Q: The target is a DUF2845 domain-containing protein from Xanthomonadaceae.

Target sequence: MKNMLLGLGLALAIGSALAGETFRFDRGVVSVGDSVGALVQKAGRQPDRIVTLENSRGAAVGERWEYHLRDKQVNFTTKGGRITEIEEIR

Starting minibinder: DIVHREREAGPIERDAYVLMAAYILDPSEENKDRLIREGVEIVAGFSEEDRRRFADFASEIGEDWLRQGGLDLDEEAVRRFLAELRRAVLS

Computed backbone of the complex, before any changes:
């Protein structure tokens, strides 16, 4: 209970982010579990930014694919060519 | 694995992703030929080691995307593109 409230307060102070299971592009819906290739085809373009995610030993454990849209940003966390997380940021 | 650090994708990784994304968005023979030429231009100033890293990473991307499925394209065409790209950038 207390930890959830503190977590929500910190999220609001840093900015608004919404995790989800899907995101709709004009060409189709992208879901957690979809391939990164399917993401590109449904987005209709390459991402604006690719960020490598590393563990404490510097080994790559995934990527974040960022799409900077007109009024928001949507991020796709990927591992092994598959989407594991979708996050919308205002 | 717990994420500890984030970094911008390196230029080799970014270039490989961009090239592969451009191919699957338009897998026509004309675009394939154009992207093979672009791949050669990308690696023109690379060391032999970096050419190999680029070729290996592009192949890894292509194999991952094929393995995961869900692509609206001819998978054999993707495999031919990968083989031709690798040959061109390592020659």
């Amino acid at each position: 209970m207390k930890n959830m409230l503190l977590g929500l307060g910190l999220a609001l102070a840093i900015g608004s982010a919404l995790a989800g299971e899907t995101f709709r592009f004009d060409r189709g819906v992208v879901s957690v579990g979809d391939s990164v290739g399917a993401l590109v085809q449904k987005a209709g373009r390459q991402p604006d930014r690719i960020v490598t995610l590393e563990n404490s030993r510097g080994a790559a454990v995934g990527e974040r694919w960022e799409y900077h849209l007109r009024d928001k940003q949507v991020n796709f966390t990927t591992k092994g060519g598959r989407i594991t997380e979708i996050e919308e940021i205002r | 694995d717990i994420v500890h650090r984030e970094r911008e994708a390196g230029p080799i990784e970014r270039d490989a992703y961009v090239l592969m994304a451009a191919y699957i968005l338009d897998p026509s023979e004309e675009n394939k030929d154009r992207l093979i030429r672009e791949g050669v231009e990308i690696v023109a100033g690379f060391s032999e080691e970096d050419r190999r890293r680029f070729a290996d990473f592009a192949s890894e991307i292509g194999e991952d995307w094929l393995r995961q499925g869900g692509l609206d394209l001819d998978e054999e065409a993707v495999r031919r593109f990968l083989a031709e790209l690798r040959r061109a950038v390592l020659s």

All structures and binding outcomes here are computed predictions, not measurements.

In the first trial, what happens when the binder has leucine in place of Val18, glutamate in place of Asp64 and phenylalanine in place of Gln68?

A: This variant scores far above the start and becomes the parent sequence. In the first helix, Leu18 extends its packing from target Gln46 to Pro47. In the third, Glu64 hydrogen-bonds to the backbone of target Gly81, which aspartate only grazes, while Phe68 gives up glutamine's hydrogen bonds but stays against target Arg82. Longer side chains may fit more closely, though no single substitution can be credited.

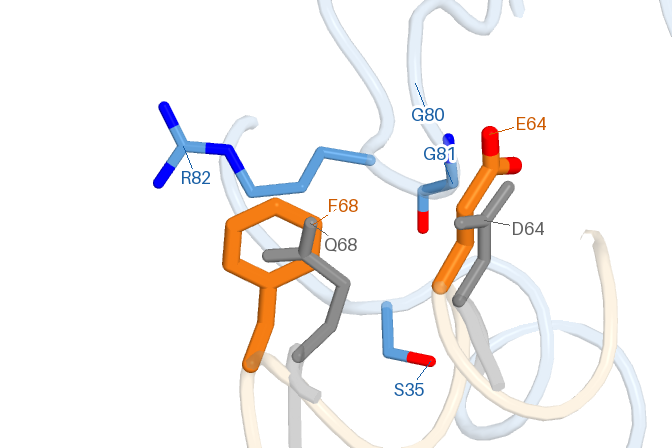
Phenylalanine in place of Gln68 and glutamate in place of Asp64 (old side chains gray, new orange), with target Ser35, Gly80, Gly81 and Arg82 in blue. Only one of the repeated predictions is pictured each time, with dashes for its possible hydrogen bonds; the text follows the consensus of the predictions, so the two can differ.

Q: What about tryptophan in place of both Glu6 and Arg7, in the binder's strand?

A: It is expected to be a much weaker binder. In the parent, Glu6 forms a salt bridge with target Arg64, and Arg7 with target Glu54. Bulky, neutral rings cannot supply those charges, a plausible cause, but the variant has no reliable pose to inspect.

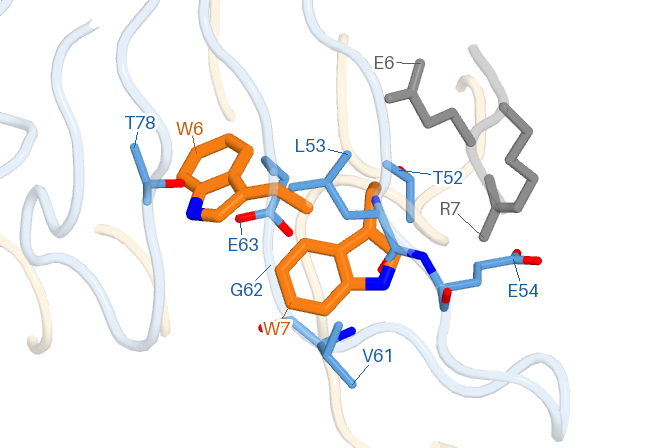
Tryptophan in place of Glu6 and Arg7, laid onto the parent's pose near target Thr52, Leu53 and Glu54.

Q: And lysine in place of Arg5, methionine in place of Glu6 and glutamate in place of Ala9?

A: That scores far below the parent and cannot be placed confidently. The parent's Arg5 and Ala9 make backbone hydrogen bonds with target Glu54 and Ile50. Changing both while removing Glu6's charge may unsettle this strand pairing.

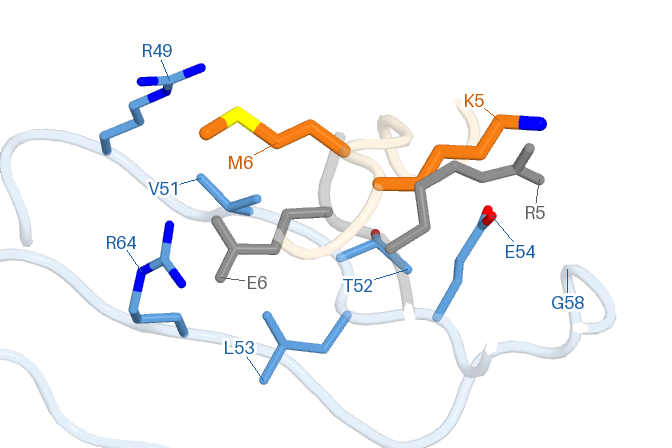
Methionine in place of Glu6 and lysine in place of Arg5, near target Leu53, Glu54 and Arg64.

Q: How does glutamate in place of Ile2 fare, with arginine in place of Glu64?

A: The result is expected to be a stronger binder and becomes the parent sequence. Position 2 only brushes the target either way. Binder Arg64 trades contacts with target Gly80 and Gly81 for packing against Ala60 and a salt bridge with Glu63. The pose shifts, and binder Glu13 and Arg14 gain hydrogen bonds. The new charge pair may drive this, but it is not tested alone.

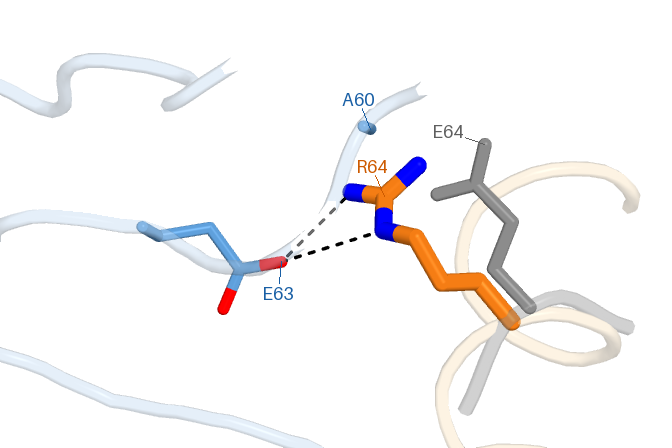
Arginine in place of Glu64 near target Ala60 and Glu63, with the earlier binder laid onto the new pose.

Q: What follows from leucine in place of both His4 and Ile24, with lysine in place of Arg7?

A: This trial scores below the parent. The backbone bonds at positions 4 and 7 survive, and Leu24 keeps isoleucine's contacts. However, Leu4 loses target Asn55, and Lys7 loses both the packing on target Thr52 and the bridge to Glu54, suggesting that charge alone cannot replace arginine's reach.

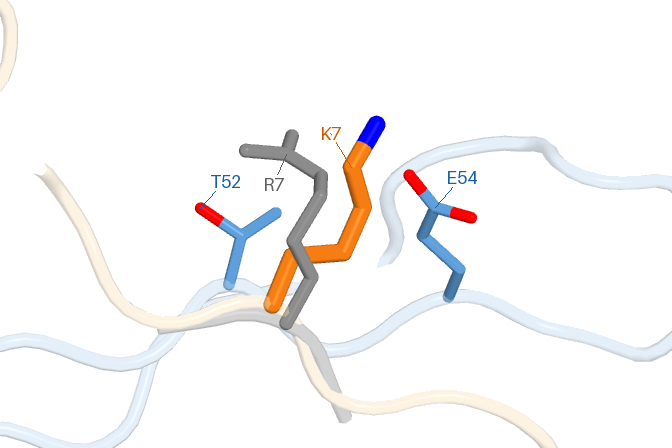
Lysine in place of Arg7, beside target Thr52 and Glu54.

Q: In the first helix, what about leucine in place of Arg14 and tyrosine in place of Leu25?

A: It scores about level, so the parent stays. Leu14 exchanges hydrogen bonds to target Gln46 and Pro47 for nonpolar contact with Ile50, perhaps an even trade. Tyr25 covers target Gly37, Ala38 and Gln41, just as leucine does.

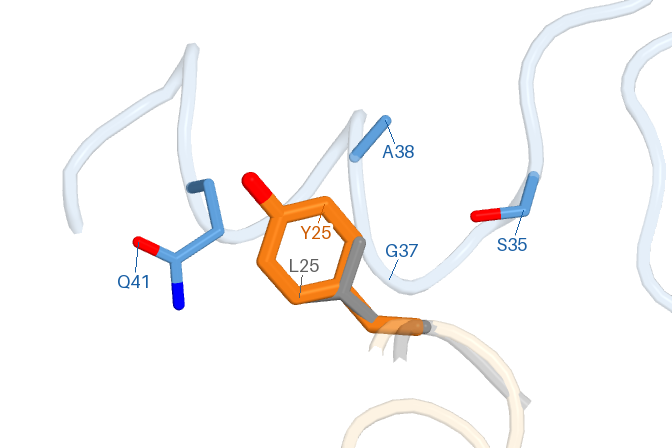
Tyrosine in place of Leu25, near target Gly37, Ala38 and Gln41.

Q: And tyrosine in place of Arg14, with aspartate in place of Glu8?

A: Predicted binding is essentially unchanged, and neither is kept. Tyr14 preserves arginine's hydrogen bonds and adds packing, while the shorter Asp8 retains the salt bridge to target Arg49 but no longer lies against it.

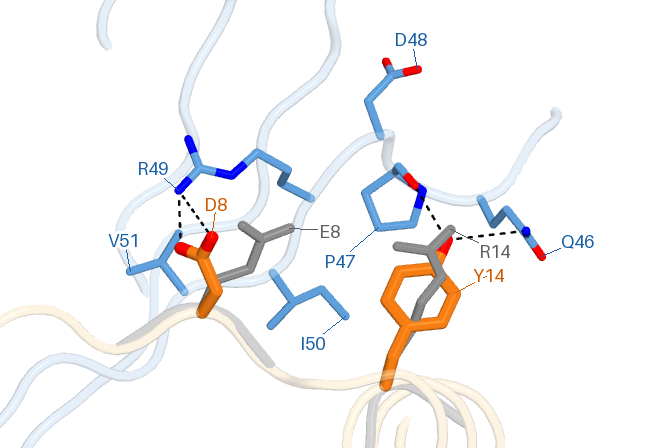
Tyrosine in place of Arg14 and aspartate in place of Glu8, near target Gln46, Pro47, Arg49 and Ile50.

Q: What do asparagine in place of Asp1 and valine in place of Ile24 do?

A: They score on a par with the parent, which is retained. Position 1 hardly meets the target in either form. The smaller Val24 draws back from target Ser35 and Gly81, so that packing appears dispensable.

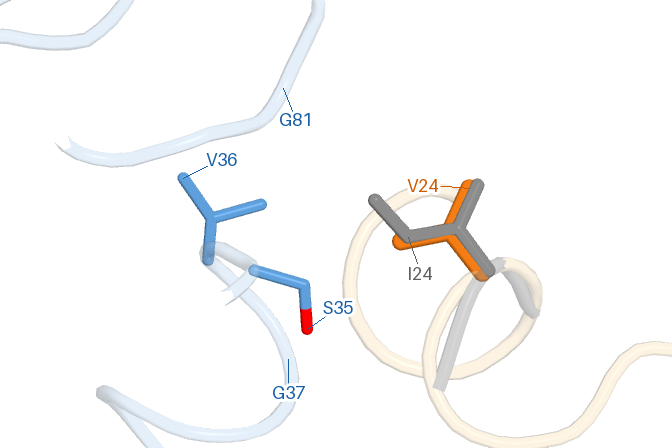
Valine in place of Ile24, near target Ser35, Val36, Gly37 and Gly81.

Q: Suppose aspartate in place of Glu8 comes with leucine in place of Ala9?

A: A weaker binder is expected. Asp8 still bridges to target Arg49 and Leu9 still holds target Ile50, but binder Glu13 and Tyr17 lose their hydrogen bonds to target Thr52. Since Asp8 is tolerated alongside Tyr14, extra bulk at loop position 9 is the likelier cause.

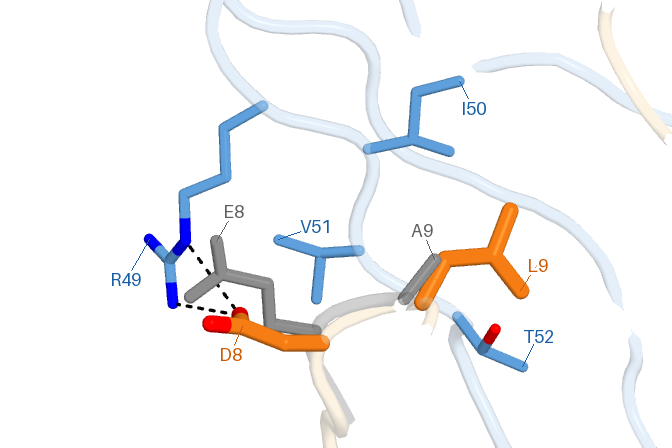
Aspartate in place of Glu8 and leucine in place of Ala9, along target Arg49 to Thr52.

Q: How about tyrosine in place of Arg5, glutamine in place of Arg7 and histidine in place of the binder's Trp65?

A: The variant scores far below the parent, with no dependable pose. Both parent arginines form salt bridges with target Glu54, and the tryptophan rests on target Val36, Gly80 and Gly81 while bonding to Glu63. Losing the charges, the large ring or both could be responsible.

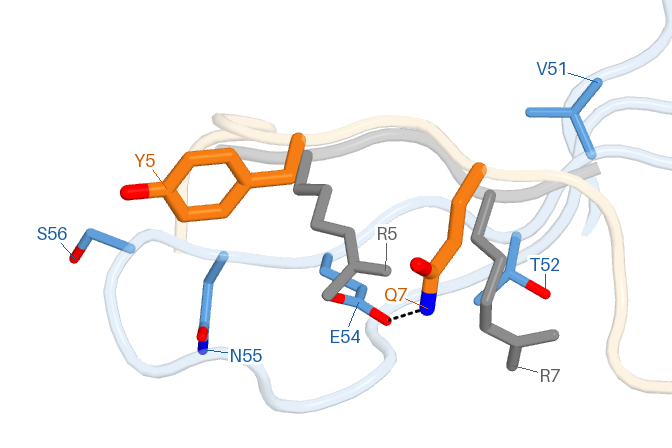
Tyrosine in place of Arg5 and glutamine in place of Arg7, near target Thr52 and Glu54.

Q: What of proline in place of Glu8, glutamate in place of Phe68 and alanine in place of Leu71?

A: No real change is predicted, and the parent stands. Pro8 loses the bridge to target Arg49, and Ala71 lets go of target Arg82. New salt bridges, from Glu68 to target Lys79 and binder Asp72 to target Arg82, may compensate.

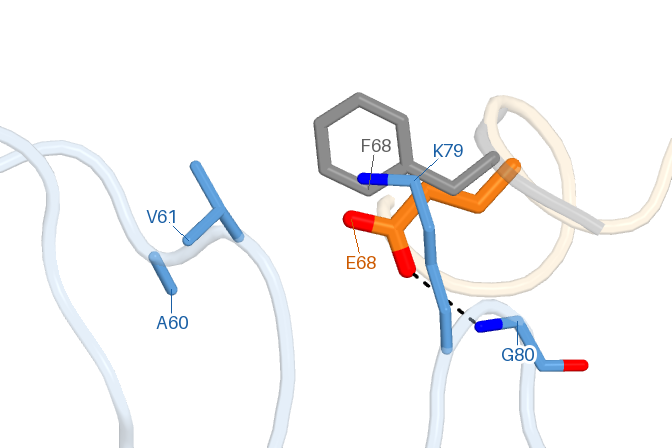
Glutamate in place of Phe68, near target Val61, Lys79 and Gly80.

Q: And threonine in place of Arg14, with arginine in place of Phe68?

A: This scores much like the parent and is not carried forward. Thr14 loses the bonds to target Gln46 and Pro47, which therefore seem optional. Arg68 keeps contact with target Val61 and bonds to the Ala60 backbone.

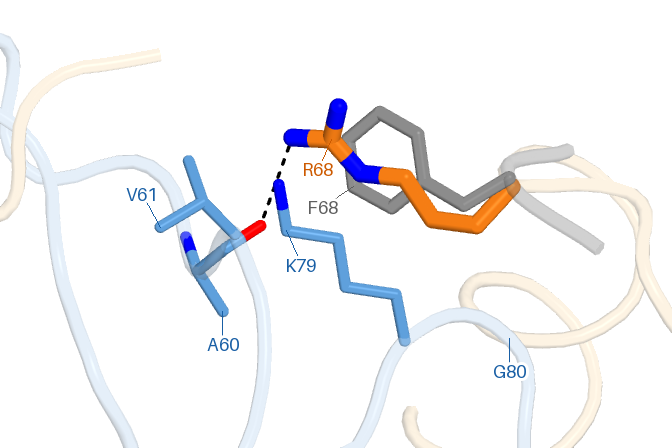
Arginine in place of Phe68, near target Ala60 and Val61.

Q: What happens with arginine in place of Tyr17, methionine in place of Ile24 and tyrosine in place of Gly69?

A: Together they are expected to give a much weaker binder. Arg17 gives up tyrosine's contacts with target Trp65 and Thr52 and bridges to target Glu63, while binder Arg64 loses that same partner, so the arginines may compete. Met24 keeps the old contacts, but Tyr69, now against target Gly80, could also strain its loop.

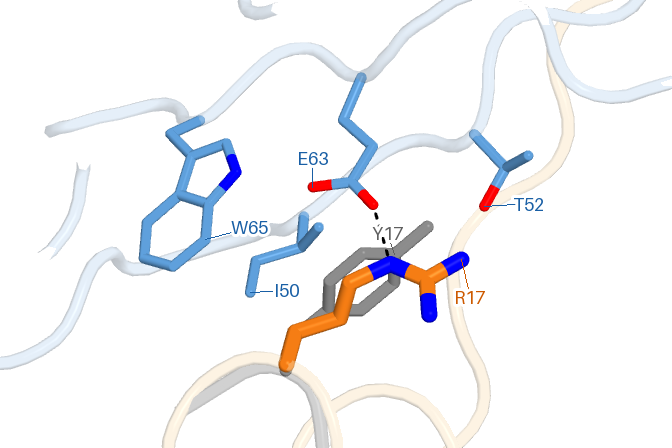
Arginine in place of Tyr17, among target Ile50, Thr52, Glu63 and Trp65.

Q: How do leucine in place of Asp1, valine in place of Ile24 and asparagine in place of the binder's Arg64 compare?

A: They score about the same, leaving the parent in place. Leu1 gains packing on target Val61, and Val24 again loosens its contacts. Asn64 stays against target Ala60 without the Glu63 bridge, so that charge pair does not look essential.

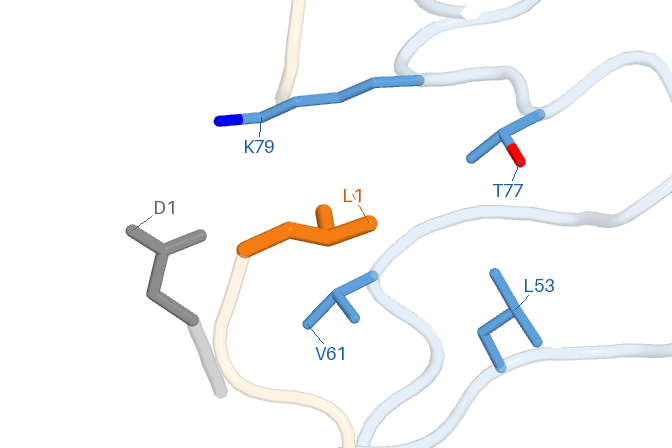
Leucine in place of Asp1, near target Leu53 and Val61.

Q: What about leucine in place of Val3, methionine in place of Glu6 and lysine in place of Leu25?

A: That combination scores far below the parent. Leu3 still touches target Leu53, and Met6 keeps its packing but cannot form the salt bridge to target Arg64. Lys25 bonds to target Gln41 and loses Ala38. The missing charge fits the other Glu6 trials, although lysine may contribute.

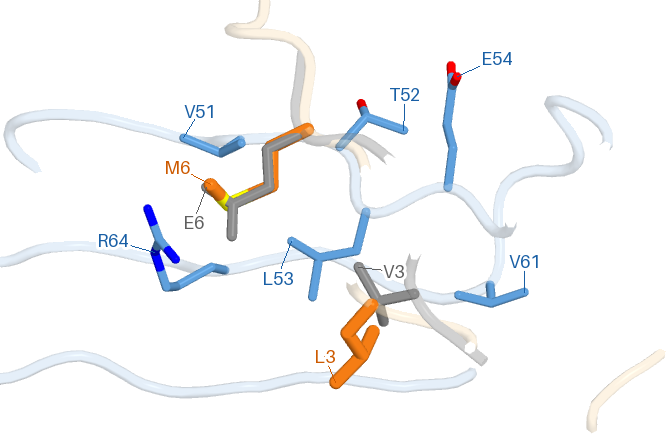
Methionine in place of Glu6 and leucine in place of Val3, near target Val51, Leu53 and Arg64.

Q: And leucine in place of Arg14, with glutamine in place of Phe68?

A: Expected binding is about equal, so neither is adopted. Leu14 again swaps hydrogen bonds for contact with target Ile50. Gln68 does the reverse, leaving target Val61 and bonding to the backbones of Ala60 and Gly80.

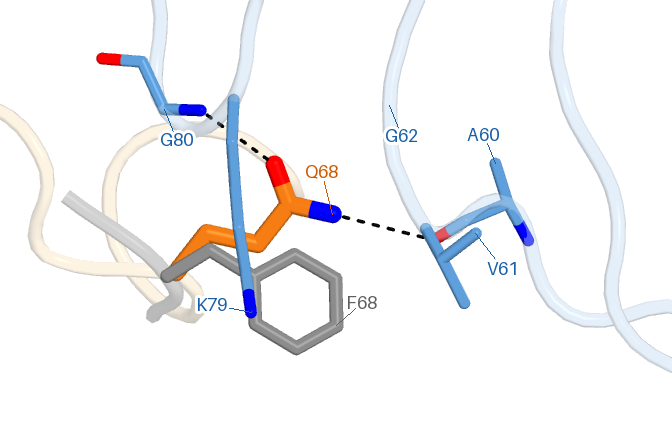
Glutamine in place of Phe68, near target Ala60, Val61, Lys79 and Gly80.

Q: Which design ranks highest overall?

A: The parent sequence from the fourth trial, which carries Glu2, Leu18, Arg64 and Phe68. It scores far above the start, with a confidently predicted interface.

Its sequence: DEVHREREAGPIERDAYLLMAAYILDPSEENKDRLIREGVEIVAGFSEEDRRRFADFASEIGERWLRFGGLDLDEEAVRRFLAELRRAVLS

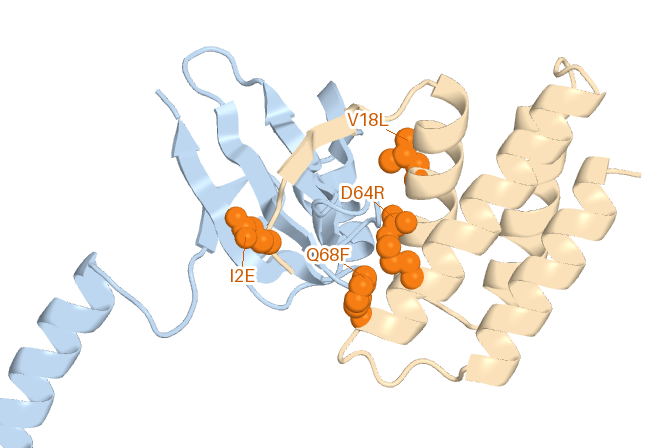
The final complex, with the target pale blue, the binder pale orange and side chains that differ from the start as orange spheres.

Q: What does this target want from a binder?

A: The predictions favor a strand paired with the target's backbone from Ile50 to Glu54, with glutamate at binder position 6 facing target Arg64, arginines at 5 and 7 facing target Glu54, and a small alanine at 9. On the binder's helices, they favor aromatic Tyr17 and nonpolar Leu18 against target Ile50 and Trp65, and the binder's own large Trp65 against target Val36. Binder positions 1, 8, 14, 24 and 68 appear permissive, and 64 accepts arginine or asparagine.

They disfavor removing the charges at binder positions 5 to 7, enlarging Ala9, or replacing Tyr17 or Trp65 with more polar residues. Because every trial combines substitutions, these preferences remain inferences.